# Tuning a helical minibinder against a bacterial GTP pyrophosphokinase

The starting design is an 86-residue minibinder that lays two helices across a largely helical face of a bacterial GTP pyrophosphokinase. Every structure and binding effect described here comes from computation, not experiment.

Target: MSNLERAIILATRAHAGQIDRSGQPYILHPLRVMLKMSSEEARIVAVLHDVLEDTDVTAHDLAAEGFSEEIVEAVQAMSRQEDEDYEDFVLRAKQNSLARTVKMADIEDNMDPSRNVEPSEKDMERLSKYGKALDELMTETENAR

Starting design: MERLRRFLRELERLLEFYRRFLEWYPRLKEFAERWYRRKIERGEITEEVEERFRRYQRLLAEIEEHHMRFFRRRLEQILEEYEREQ

Here is the predicted structure of the unmutated complex.
Amino acid sequence: MSNLERAIILATRAHAGQIDRSGQPYILHPLRVMLKMSSEEARIVAVLHDVLEDTDVTAHDLAAEGFSEEIVEAVQAMSRQEDEDYEDFVLRAKQNSLARTVKMADIEDNMDPSRNVEPSEKDMERLSKYGKALDELMTETENAR
Amino acid sequence: MERLRRFLRELERLLEFYRRFLEWYPRLKEFAERWYRRKIERGEITEEVEERFRRYQRLLAEIEEHHMRFFRRRLEQILEEYEREQ
């Protein structure tokens, strides 16, 4: 079975050379999200949460590395599907307890504008979208009826 | 105690998140106001400009409302988790 150290190594290699909006190494974002988690499982999901969306790593690669089905499913729930609108994506992530926890911290990190230089119209739109997502993720999950 | 340390860590994280909001939110308001003032100064007030400015005001209100609601709900959650885990 794989572990946190292997997840950090995999994510660091997969994100190598990528930069964020402020020009910093992209890997710092998954690491900050990871450090906000309380369990090893949540830390693994957090550090891996963007590898399926932003790199060549696949769910098969994660399974082959020895990550559990629970971890792989949570990382998949963190990855937006083709043609999925953002609100539906948030609702889907909410249904997975590991992904829900990680997604809240992910959005929190994305909303930190201290790494942005100047405010813009794009920032207003992005922050409104994220605030709405946080509201949804904080709402209790209800059984369908 | 691990219970108390977790509580304090989560509370500090929430307070820092909200402190950062209070630093950047006025800058977003200022951007929207400057944008509109420049349109006035250039004599460029059209229905499209008015609609865009109204959209900025709605977005700013939504941002504030969601951040305040998140802070309130998260704080309550942190307090409840601490009380439940005695």

Residues numbered above 100 belong to the target, and lower numbers to the binder unless stated otherwise. The first helix runs from the target's Glu108 past Met111 to the loop containing Pro113 and Pro119. The second follows the target from Glu121 through Met124 to Met138. Each variant is built on and compared with the template, the best design so far.

1. What follows from W24V, F31R, E62S and R74M? Trp24 rests on Pro113 and Leu127, Phe31 covers Pro119 through Glu121 and Met124, Glu62 hydrogen-bonds to Ser128, and Arg74 touches Met138. The set is predicted to impair binding severely, and no reliable pose emerges. Losing both aromatic rings plausibly strips away nonpolar packing, though no substitution is tested alone.

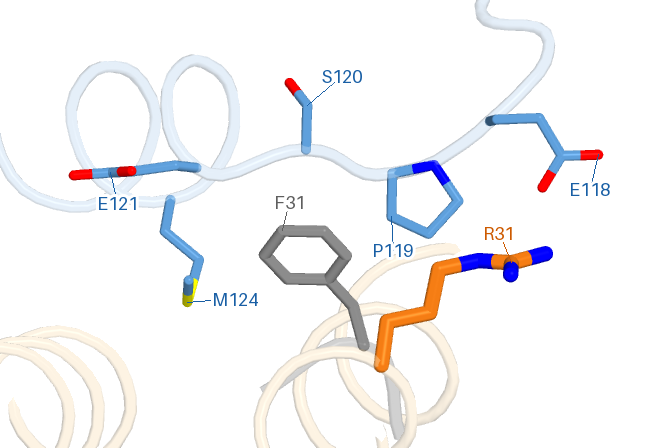
F31R overlaid on the template's pose near Pro119, Glu121 and Met124, with the old side chain gray, the new one orange and target residues blue. These views use one predicted model apiece and draw its polar contacts as dashes; the text goes by what most predictions agree on, which may be fewer bonds.

2. How do R13K, L28E, L59W and Q77N fare? Arg13 forms a salt bridge with Glu108, Leu28 packs against Met124, Leu59 grazes Met124, Glu125 and Ser128, and Gln77 meets Met138. They are computed to be highly unfavorable, leaving the binder's placement uncertain. One suspect is Glu28, which would put a charge against a hydrophobic methionine.

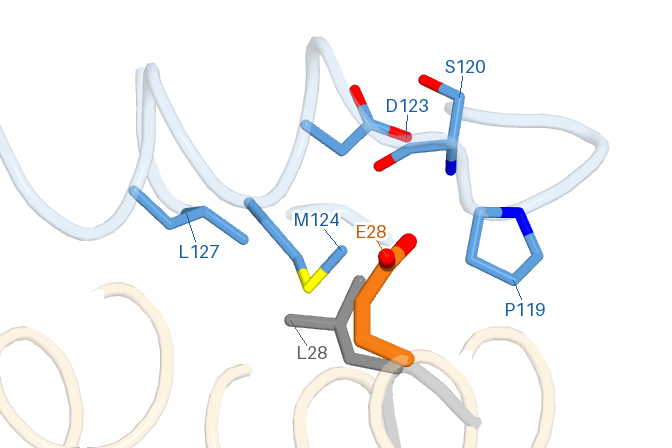
L28E overlaid on the template's pose near Asp123, Met124 and Leu127.

3. Arg27 hydrogen-bonds to the Val117 backbone and lies on Pro119, while Leu28 meets Met124. What do R27L and L28I do? The pair is predicted to impair binding. Leu27 only brushes Val117, and Ile28 packs on Pro119 instead of Met124. A new salt bridge from Glu62 to Lys132 apparently cannot offset the lost packing and a hydrogen bond that leucine's side chain cannot make.

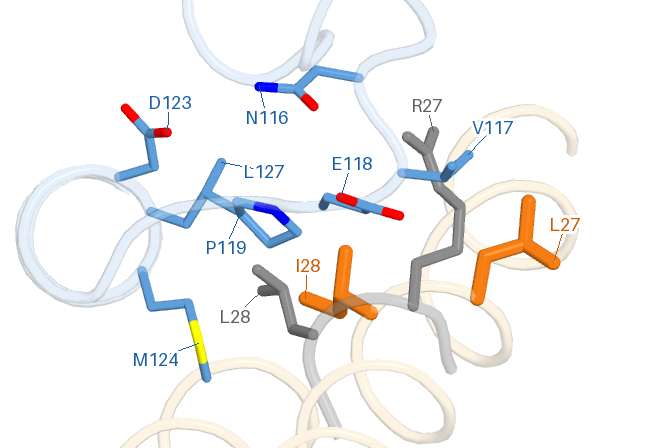
L28I and R27L near Val117, Pro119 and Met124.

4. What is the effect of R20Q with F31Y? Arg20 packs and pairs its charge with Asp112, and Phe31 covers the patch from Pro119 to Met124. This variant is computed to be unfavorable. Gln20 moves to Pro113, while Tyr31 keeps the same partners. The cost could lie in the missing salt bridge or in accommodating tyrosine's hydroxyl.

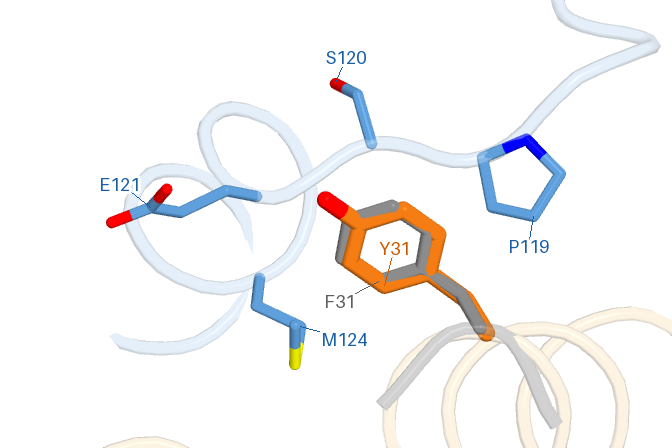
F31Y beside Pro119, Ser120, Glu121 and Met124.

5. Lys29 has no lasting target contact, and His67 touches Met111. Where do K29R and H67F lead? They are predicted to improve binding greatly, and both enter the template. Phe67 packs against Met111, Tyr130, Gly131 and Leu134, and Arg34 gains a salt bridge to Glu118. Since Arg29 stays off the target, the likelier cause is phenylalanine filling a hydrophobic hollow better than the smaller, polar histidine.

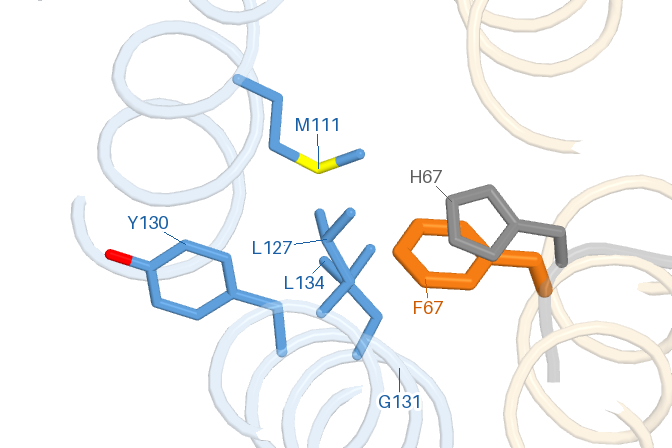
H67F among Met111, Tyr130, Gly131 and Leu134.

6. What happens with R13H and R69I? Arg13 now engages both Glu108 and the backbone of the target's Lys36, while Arg69 forms a salt bridge with Asp135. The computed effect is strongly unfavorable. His13 loses steady contact and Ile69 scarcely reaches Asp135. Phe70 picks up Glu108, but Phe17, His66 and Phe67 each lose an interaction, suggesting that the two charge pairs help seat the surrounding interface.

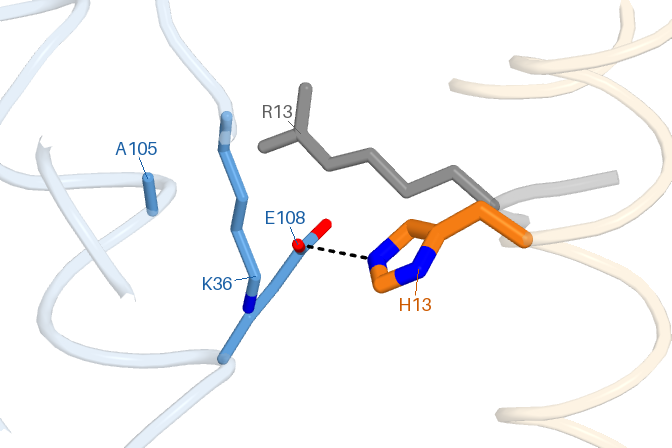
R13H near the target's Lys36, Ala105 and Glu108.

7. How does the template respond to R13E and E62L? Arg13 pairs with Glu108, and Glu62 with Ser128 and Lys132. A large impairment of binding is predicted, with no dependable pose. Glu13 would face a like charge, and Leu62 can form neither a hydrogen bond nor a salt bridge, so both may contribute.

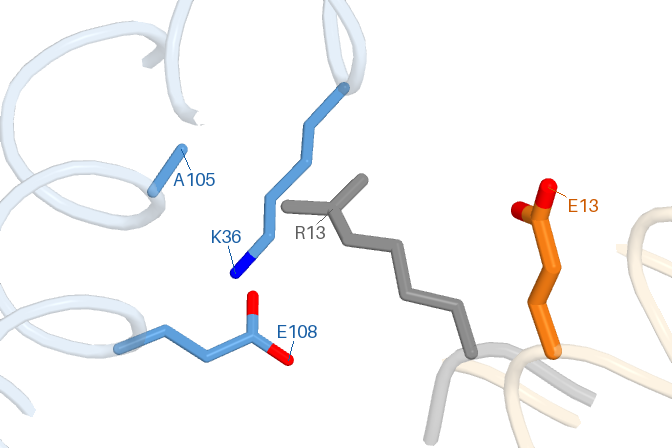
R13E near the target's Lys36, Ala105 and Glu108.

8. What about R9N, R27Y, F67K and F70N? Arg9 has no steady partner, Arg27 holds Val117 and Pro119, Phe67 fills the hollow by Met111, and Phe70 covers Leu134 and Met138. The combination is computed to be very unfavorable, and its docking is unresolved. Lysine and asparagine are probably poor replacements for rings lying on this hydrophobic surface.

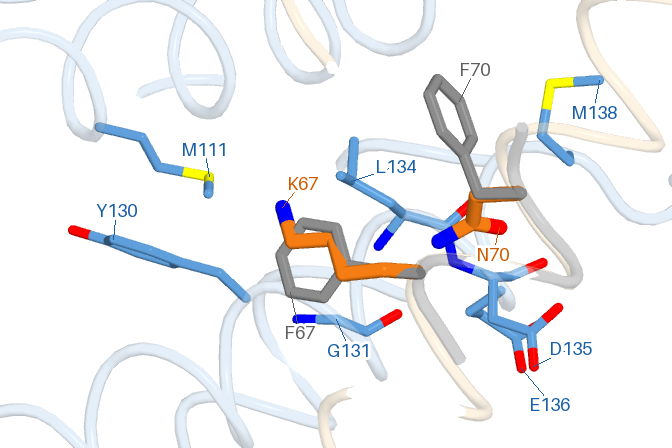
F67K and F70N overlaid on the template's pose near Met111, Tyr130, Leu134 and Met138.

9. Phe31 packs on Pro119, Ser120 and Met124, and Arg74 on Met138. What comes of F31Y with R74E? Predicted binding is sharply impaired, and no pose can be trusted. Tyr31 has now appeared in two unfavorable variants, which casts suspicion on it, but reversing the charge at position 74 near an acidic surface could also be responsible.

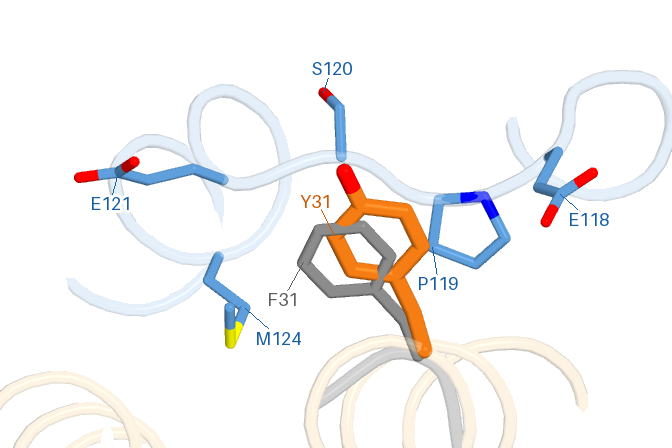
F31Y overlaid on the template's pose near Pro119, Ser120 and Met124.

10. What do R55N, Y56L, E62Q and F67R bring? Arg55 pairs with Glu121 and Glu125, Tyr56 contacts Glu121 and Met124, Glu62 holds Ser128 and Lys132, and Phe67 sits in its hollow. Together they are computed to be highly unfavorable, and the binder adopts a different pose. Asn55 loses contact, Leu56 meets Met124, Leu127 and Ser128, and Gln62 grazes Asp135. Arg67 reaches Glu108 and Met138, perhaps because its charge is ill suited to the hollow.

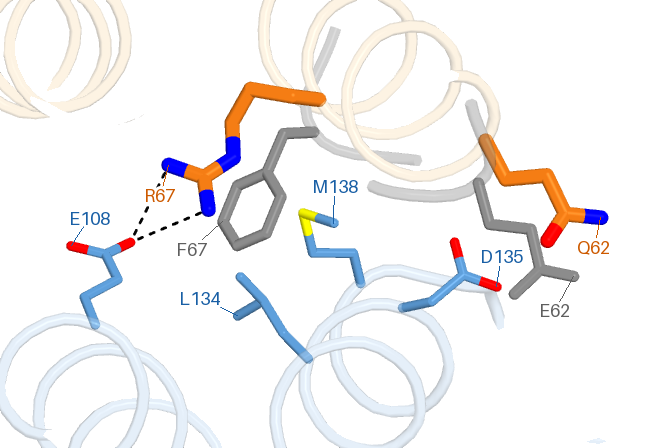
F67R and E62Q near Glu108, Leu134, Asp135 and Met138, with the template overlaid on the variant's pose.

11. How do F17N and E23D affect the design? Phe17 lies on Glu108, Met111 and Leu134, whereas Glu23 only skims Arg115. They are predicted to impair binding heavily, and no convincing complex forms. Glu23 has little contact to lose, so replacing the well-packed ring with a small amide is the likelier cause.

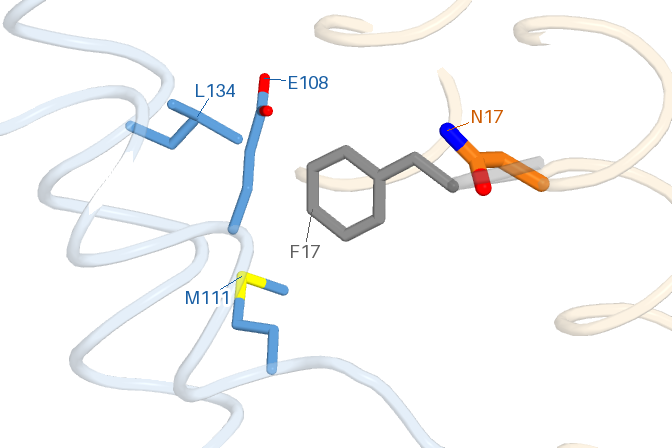
F17N beside Glu108, Met111 and Leu134.

12. Arg9 lacks a steady contact, while His66 packs on Gly131, Lys132 and Asp135 and hydrogen-bonds to the last. What do R9Y and H66F yield? The pair is computed to be about neutral, so the template stands. Tyr9 brushes the target's Leu35 and Lys36, and Phe66 keeps the packing without the hydrogen bond. Gains by Arg20 and Arg27 may balance packing lost by Arg69 and Arg73.

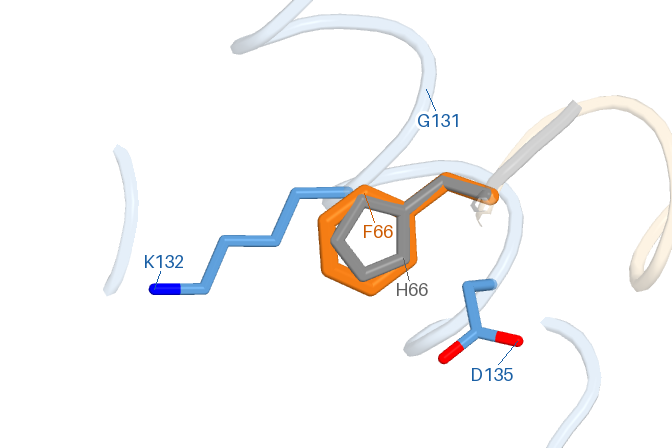
H66F against Gly131, Lys132 and Asp135.

13. What results from R27D, F31L, R69K and F70V? Arg27 and Phe31 hold the loop around Pro119, Arg69 pairs with Asp135, and Phe70 covers Leu134 and Met138. The prediction is a major impairment of binding, without a credible pose. Smaller hydrophobic side chains may leave gaps, and Asp27 would bring negative charge close to Glu118.

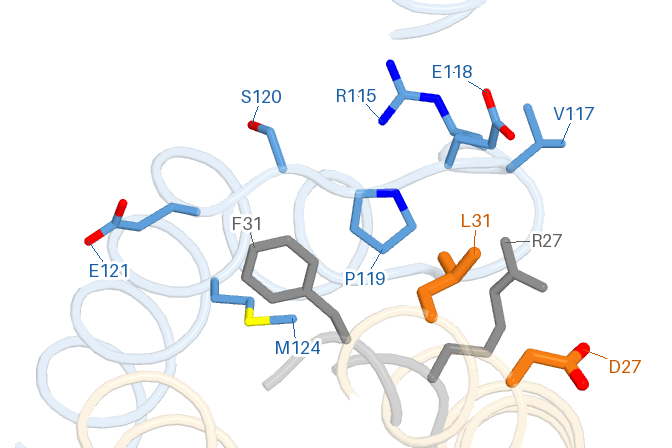
F31L and R27D overlaid on the template near Val117, Glu118, Pro119 and Met124.

14. How do F17Y, R52K, E62P and I63L turn out? Phe17 covers Glu108, Met111 and Leu134, Arg52 pairs with Glu121, Glu62 holds Ser128 and Lys132, and Ile63 packs on Met124, Leu127 and Ser128. The variant is computed to be strongly unfavorable, and the pose shifts. Tyr17 leaves the hydrophobic residues for Asp112 and a hydrogen bond to the Glu108 backbone. Lys52 keeps its salt bridge and Ala32 gains Met124, but Leu63 retains only Leu127, Pro62 has no steady partner, and Arg13 loses its hold. Proline may also distort the second helix.

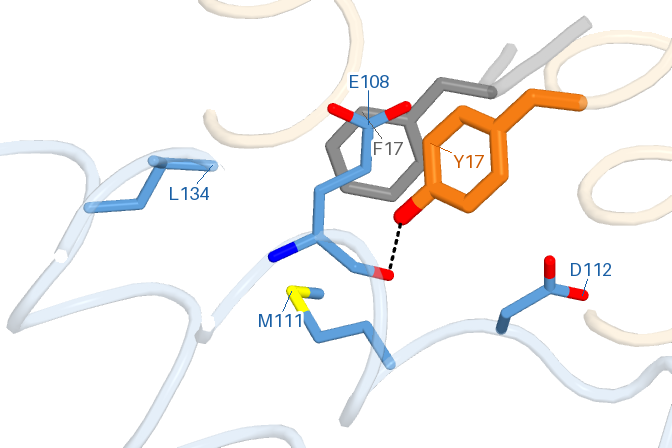
F17Y near Glu108, Met111, Asp112 and Leu134.

15. What is the outcome of M1S, E23V, R55Y and R73K? Met1 is off the interface, Glu23 skims Arg115, Arg55 pairs with Glu121 and Glu125, and Arg73 meets Asp135 and Met138. The set is predicted to improve binding and is carried forward. Tyr55 packs against Glu125 and hydrogen-bonds to it, Lys73 keeps both partners, and Ser1 and Val23 have no steady contact. Tyrosine may fit better than arginine, but the contacts do not single out a cause.

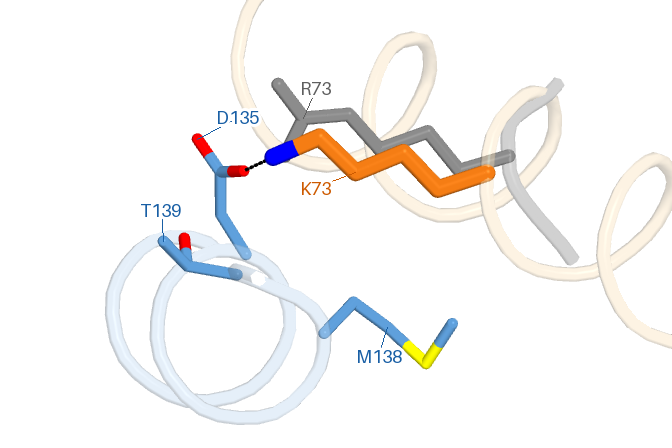
R73K beside Asp135, Met138 and Thr139.

16. Glu16 has no steady partner, and Arg20 now only grazes Glu108 and Asp112. What do E16H and R20Q do? They are computed to be favorable, and this variant becomes the template. His16 stays off the target, Gln20 and Val23 pack on Pro113, and Trp24 gains Asn116 and Asp123, suggesting a snugger fit against the loop. Unlike in variant 4, R20Q sacrifices no salt bridge here and comes without Tyr31. Either difference, or His16, could explain the contrast.

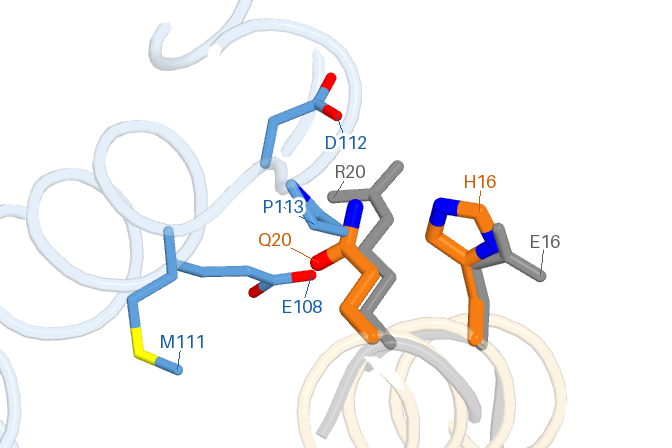
R20Q and E16H near Glu108, Asp112 and Pro113.

17. What follows from F17W, Y55D, Y56N and L60F? Phe17 lies on Glu108, Met111 and Leu134, Tyr55 holds Glu125, Tyr56 contacts Glu121 and Met124, and Leu60 packs on Met124. These substitutions are predicted to impair binding drastically, leaving the pose undetermined. The larger side chains may crowd their sites, Asp55 would face glutamates, and Asn56 offers far less packing surface.

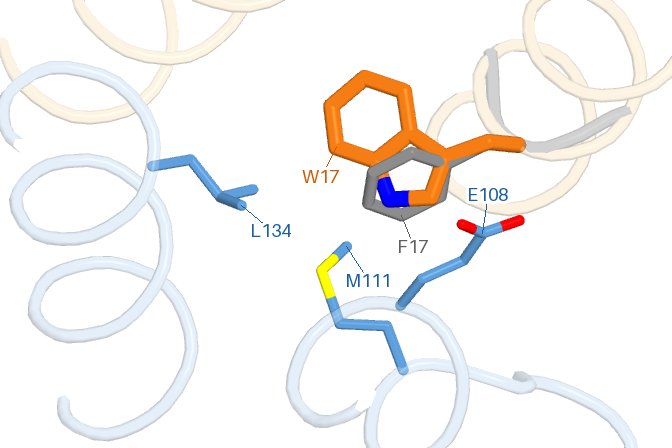
F17W overlaid on the template's pose near Glu108, Met111 and Leu134.

The best design is variant 16, which carries M1S, E16H, R20Q, E23V, K29R, R55Y, H67F and R73K. Its interface is modelled with confidence, and it is predicted to bind far better than the starting design.

Final design: SERLRRFLRELERLLHFYRQFLVWYPRLREFAERWYRRKIERGEITEEVEERFRYYQRLLAEIEEHFMRFFRKRLEQILEEYEREQ

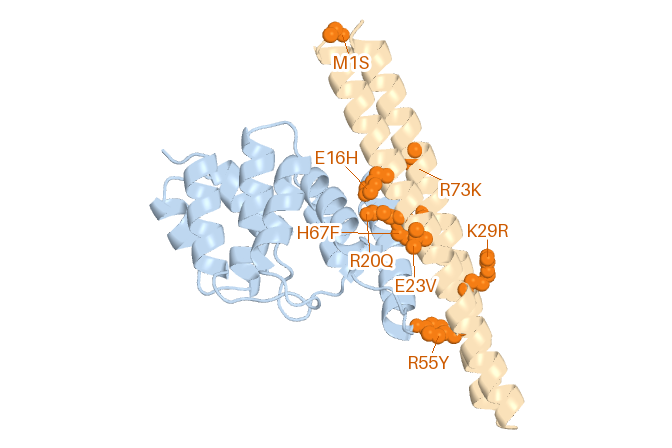
The final complex, with the target pale blue, the binder pale orange and side chains that differ from the start as orange spheres.

The predictions favor a hydrophobic center with complementary polar edges, although every variant combines substitutions and individual preferences remain inferences. Phenylalanines at binder positions 17, 67 and 70 cover the target's Met111, Tyr130, Leu134 and Met138, and Phe67 accompanies the largest gain. Trp24, Leu28, Phe31, Tyr56, Leu60 and Ile63 cover the surface around Pro113, Pro119, Met124 and Leu127.

At the edges, the models favor positive side chains facing acids: Arg13 at Glu108, Arg52 at Glu121, and Arg69 and Lys73 at Asp135. Glu62 answers Lys132, Arg27 hydrogen-bonds to the loop backbone, and uncharged Gln20 and Tyr55 suit Pro113 and Glu125. Position 66 appears to accept either histidine or phenylalanine.

The predictions argue against charged or small polar residues in the center, new acids facing the target's carboxylates, and proline within a helix. Even similar replacements for Phe17 or Phe31 appear only in unfavorable variants.